A minibinder against a DUF5678 domain protein

A tryptophan on a short strand is the landmark of this site, lying beside a helix that presents two isoleucines among charged residues. The target is a DUF5678 domain-containing protein from Methanosarcinaceae, possibly just one domain of it. All structures and binding effects here are model predictions, and experiments might show otherwise.

Target sequence: MNFDTGDNVKLEQTDKESIMKIVAARYFTNQNWKWINLKSEINKIYKAYDELNEQYNAYPYMSRDWYVANSATKNIHMCEKWNELKELMGFLESYAQHFDFMVKNGDEKFFCIISDNSELSSDQKNAIDIARKSQYKIYEFNMQVPDEVAFEISQL

Starting 65-residue binder: MRRPIPRLSYDLGSSDDERSRSAVDAAYDALVAAARRPSRGVTVTVREDDDGTITIEILAYERER

At the start, binder loop residues 12 to 15 ran along the target strand at W35 to N37. The binder's helix lay against target I19, I22, A25 and R26, and its second strand stretched from target V9 to K21.

The first design was D25N+V42Q. In the binder's helix, D25 had formed a salt bridge with target R26, while loop residue V42 rested on target V9. What the pair did, basically, was boost predicted binding, and it became the working design. N25 hydrogen-bonded to R26, Q42 only grazed target K10, and binder D16 gained a hydrogen bond to target N75. Those contacts did not clearly explain the gain.

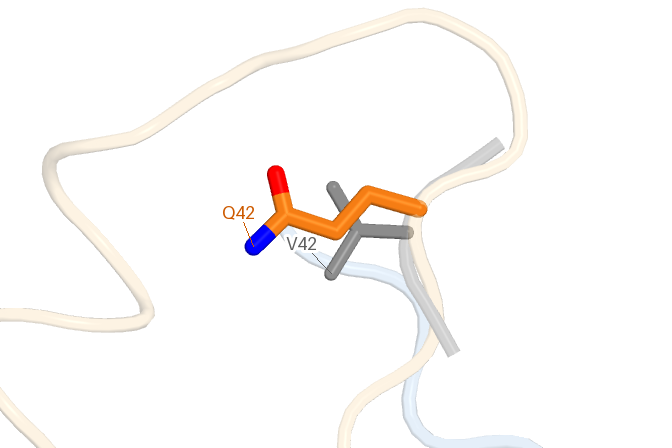
V42Q with the old binder laid onto the new pose, the old side chain gray, the new orange, and no target residue (blue in close-ups) near enough to draw. Each close-up shows one of several predicted models, with close polar atoms joined by dashes; the text goes by what most predictions agree on, which may be fewer bonds.

Next came S14R+T43S. Loop residue S14 had leaned on target I36, and strand residue T43 had brushed target K10. As a result of the swaps, predicted affinity was neither gained nor lost, so neither was kept. R14 added a salt bridge to target E41 and hydrogen bonds to target N75, while S43 made no steady contact. Binder D16 lost its own bond to N75, so perhaps one polar contact simply replaced another.

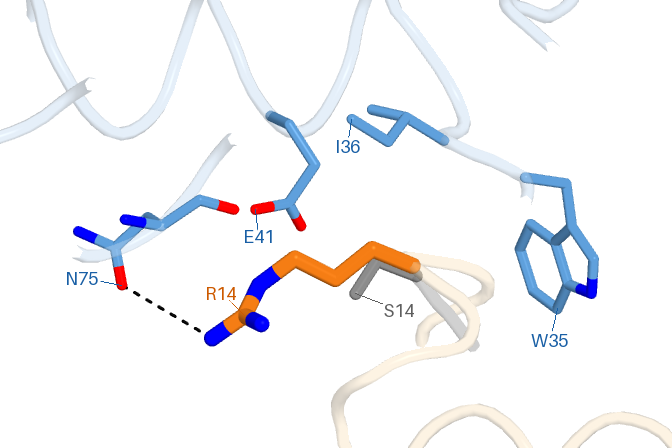
S14R with target W35, I36, E41 and N75.

In S15G+V44I, the loop serine had contacted target K34 and W35, and the strand valine had touched target V9 and bonded to the K10 backbone. The modelled complex appeared as stable as the working design, which stayed. G15 retained the backbone hydrogen bond to W35, and I44 still met V9 but lost the K10 bond. The loop seemed to hold there mainly through its backbone.

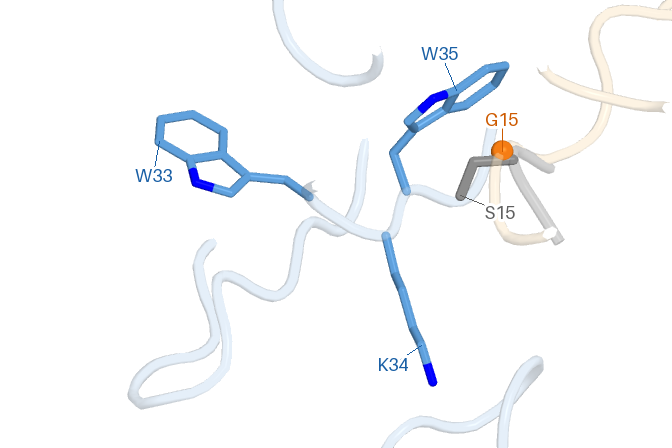
S15G beside target W33, K34 and W35.

S15G+A35L changed that same serine along with a helix alanine that had only skimmed target V9 and F151. The predicted interaction became stronger, and this became the working design. G15 again kept its backbone bond, and L35 lightly touched target V9, L11 and V149. Binder Y28 gained packing on target I22, while N25 lost its bond to target R26. Leucine plausibly suited that greasy patch, though it was never tested alone.

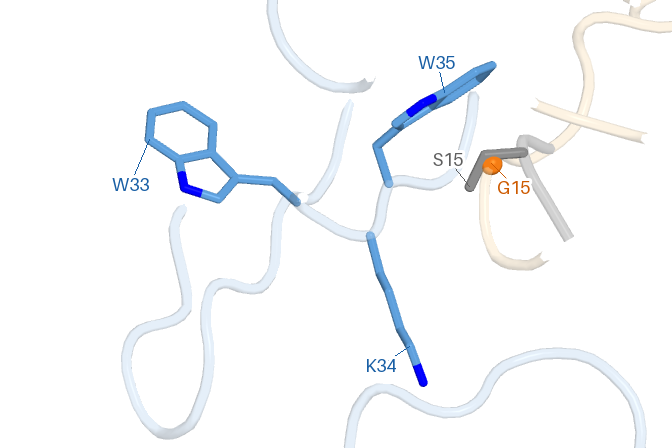
S15G with target W33, K34 and W35.

D11N+R47H altered two strand residues, D11 with no steady target contact and R47 just reaching target S18. The computed verdict for binding was no change, and both were left behind. The replacements were equally detached, suggesting that neither charge mattered much.

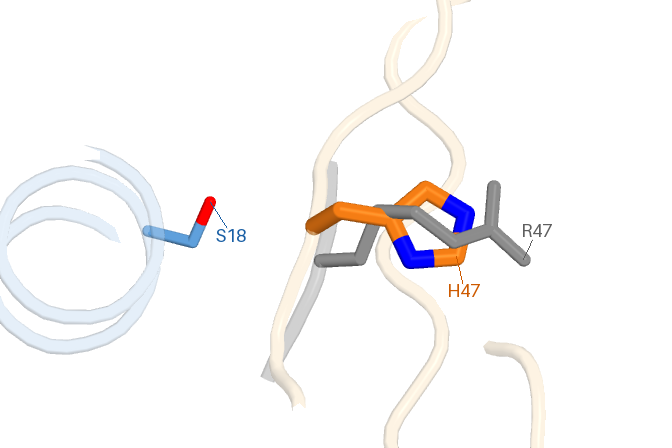
R47H next to target S18.

T45S removed a methyl group from a strand residue that had grazed target D15. This variant was predicted to be an improved binder and became the working design. S45 still only grazed D15, but binder R63 now formed a salt bridge with it, and the backbone of binder G41 bonded to target D7. The smaller side chain may have let that region settle closer.

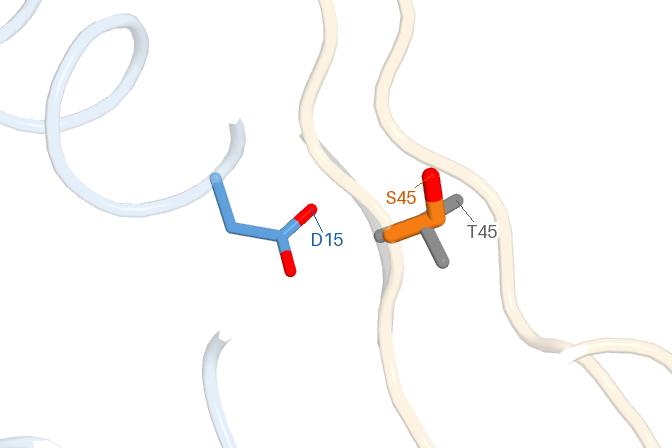
T45S next to target D15.

T43S+V44I revisited the strand where T43 had brushed target V9 and K10 and V44 had sat on V9. The pair cut predicted binding sharply and was dropped. S43 lost contact and I44 stayed on V9, while the bridge from binder R63 to target D15 and the backbone bond from binder D51 to target K44 disappeared. Each swap had appeared in a neutral design, so the combination or the changed background may have been responsible.

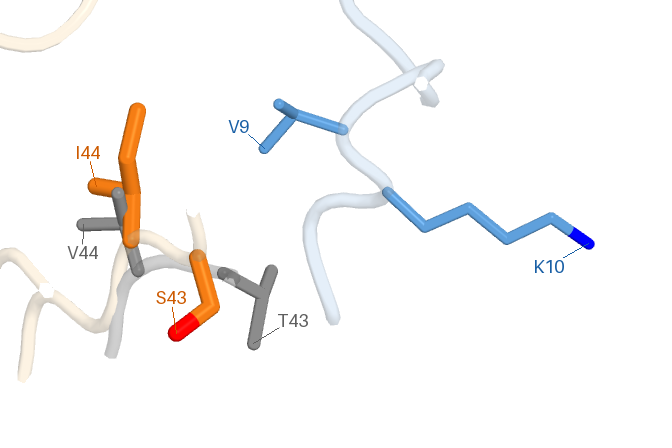
V44I and T43S with target V9 and K10.

V44I+E64R paired the same valine on target V9 with a tail glutamate that had no steady partner. Predicted affinity held level, and the working design stood. I44 reached target L11 as well as V9, and R64 stayed free. Isoleucine could apparently fit here, without evident benefit.

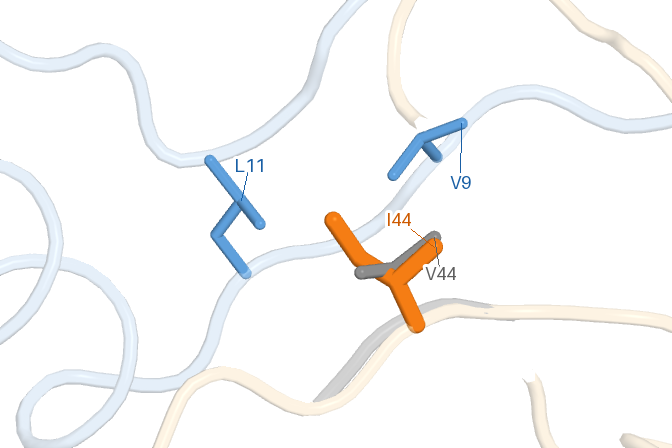
V44I with target V9 and L11.

In S14G+R37S, both in loops, the serine had rested on target I36 and the arginine had made no lasting contact. The modelled complex appeared much less stable, and the swaps were discarded. G14 only skimmed target W35 and I36, S37 stayed free, and the links to target D7, D15 and K44 went. Glycine may have loosened the loop, but R37S could also have contributed.

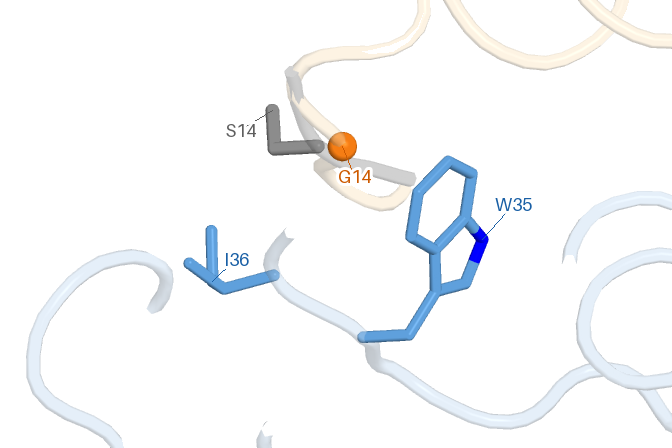
S14G with target W35 and I36.

P38A+I54A changed a loop proline with no steady contact and a third-strand isoleucine lying against target I22. The predicted interaction became far weaker, so neither was retained. A38 grazed target V9, A54 hardly reached I22, and binder V44 lost its packing on V9. A hydrophobic gap, a floppier loop or both could account for this.

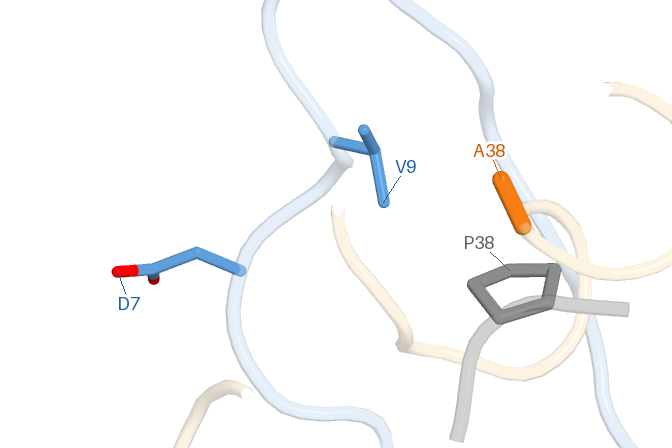
P38A with target D7 and V9.

L31V shortened a helix residue that had covered target I19 and I22. The computed verdict was a plain impairment, and leucine stayed. V31 reached only I19, and the links to target D7, D15 and K44 were lost. Valine was probably too short to span both isoleucines, and it is also a poorer helix former.

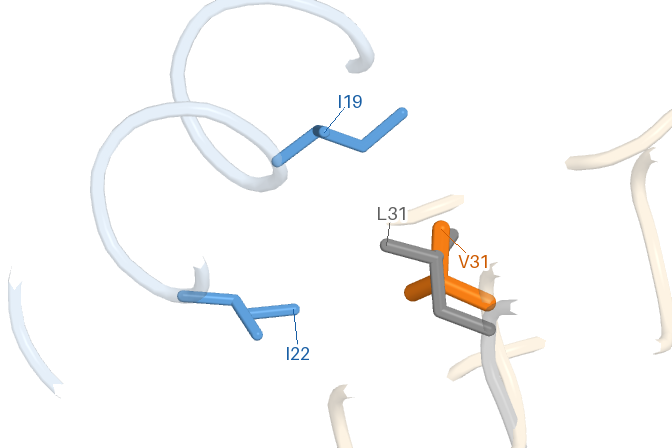
L31V with target I19 and I22.

For L35Y+D51E, the helix leucine had lightly touched target V9, L11 and V149, and the loop aspartate had made a backbone bond to target K44. This variant was predicted to be a badly impaired binder and was set aside. Y35 pressed on target L11, I19 and V149, but E51 merely brushed target S40 and E41, and the bridge to target D15 vanished. Either the ring's bulk or the altered loop may have disturbed the fit.

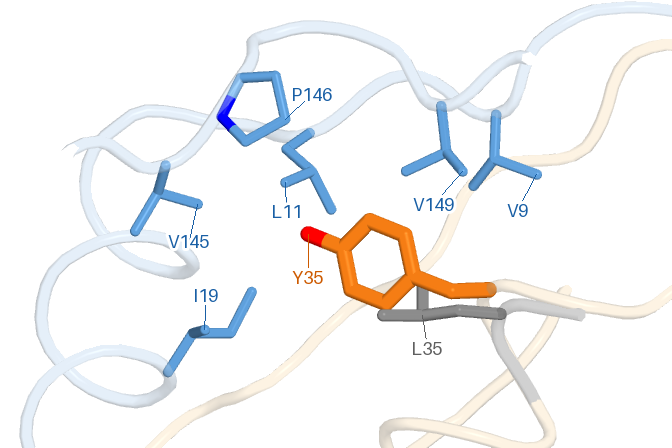
L35Y with target V9, L11, I19, V145, P146 and V149.

In L12I+R21L, the loop leucine had touched target I22 and made a backbone bond to target N37, while the helix arginine had hydrogen-bonded to target T29 and N32. Together they greatly reduced predicted binding and were not kept. I12 held the backbone bond but moved to target W35, L21 retained only packing on T29, and binder L31 also left target I22. Lost cover on I22 and lost hydrogen bonds were both plausible causes.

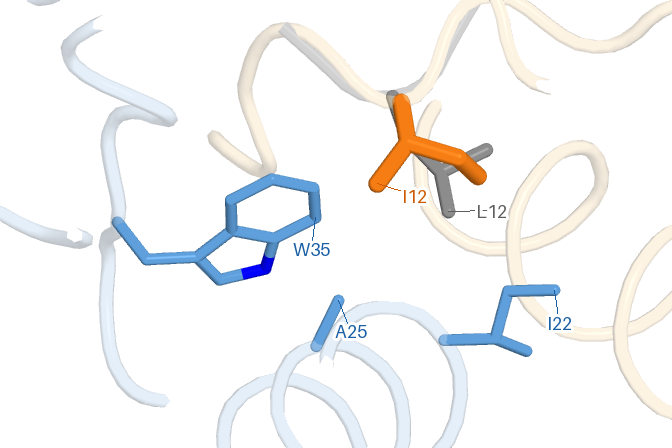
L12I with target I22, A25 and W35.

L35F+R63V changed the leucine near target V9, L11 and V149, plus the tail arginine that lay on target E12 and paired with D15. Much predicted affinity was lost, and the working design remained. F35 contacted target V9, L11, I19 and V149, whereas V63 had no steady partner. Again an aromatic ring added contacts in a poorer design, though the missing salt bridge might have explained the loss.

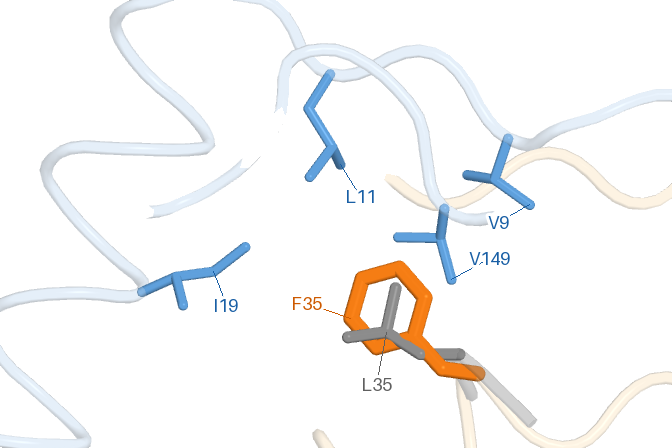
L35F with target V9, L11, I19 and V149.

R40Q+R63V replaced two loop arginines that had formed salt bridges with target D4 and D15, respectively. The modelled complex appeared far less stable, and both arginines stayed. Q40 hardly reached D4, V63 was detached, and the bond to target D7 went too. This acidic stretch probably favored positive partners, though neither swap was isolated.

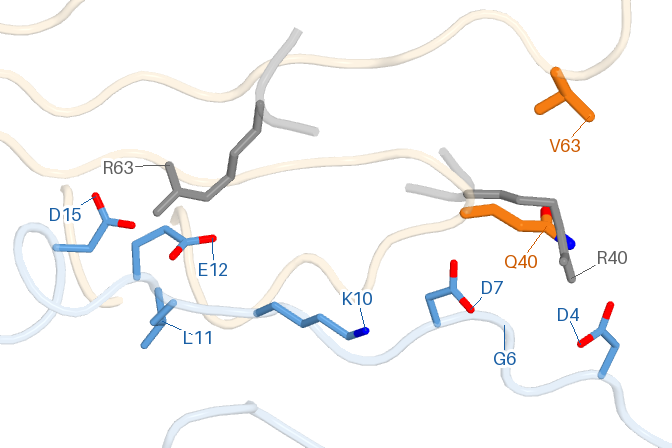
R40Q and R63V with target D4, G6, D7, K10, L11, E12 and D15.

G13H+D16G altered the loop where G13 had bonded to the backbone of target N37 and D16 had leaned on target K34. The predicted interaction was much weaker, and the pair was dropped. H13 kept the backbone bond and met target E41 and K44, G16 made only glancing contacts, and the links to target D7, D15 and K44 seen in the working design disappeared. Added bulk at one end of the loop or flexibility at the other may have shifted the binder.

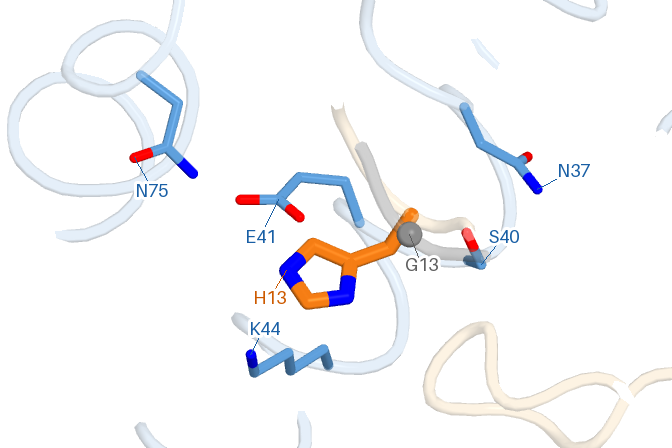
G13H with target N37, S40, E41, K44 and N75.

The best design overall was S15G+D25N+A35L+V42Q+T45S, predicted to bind far better than the start, with a confidently modelled interface.

Final sequence: MRRPIPRLSYDLGSGDDERSRSAVNAAYDALVAALRRPSRGQTVSVREDDDGTITIEILAYERER

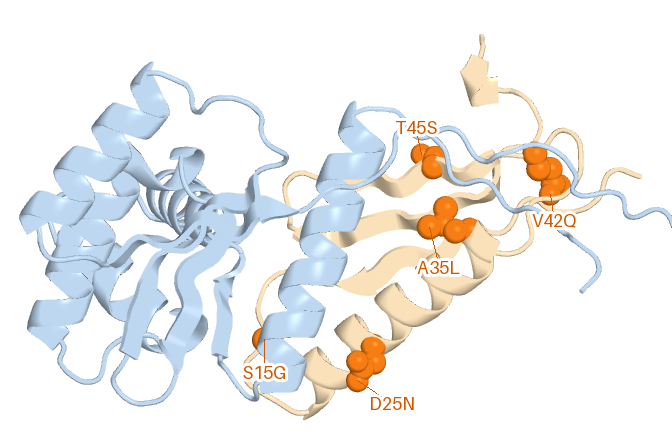
The final complex, with the target pale blue, the binder pale orange and side chains that differ from the start as orange spheres.

The predictions favor a binder that covers target I19 and I22 with hydrophobic side chains, most clearly leucine at 31, supported by L12, Y28, V46 and I54. Binder V24 sits against target A25, R26 and W35, and a branched aliphatic residue at 44 meets target V9. Along target W35 and N37 they favor backbone pairing, with glycine at 13 and a small residue at 15. Around that core, they favor serine at 45, arginines at 40 and 63 for target D4 and D15, R21 for target T29 and N32, and E48 for target K21. They argue against shortening L31 and, less firmly because the swaps came in pairs, against trimming I54, removing those arginines, putting glycine at 14 or 16, or replacing L35 with an aromatic ring.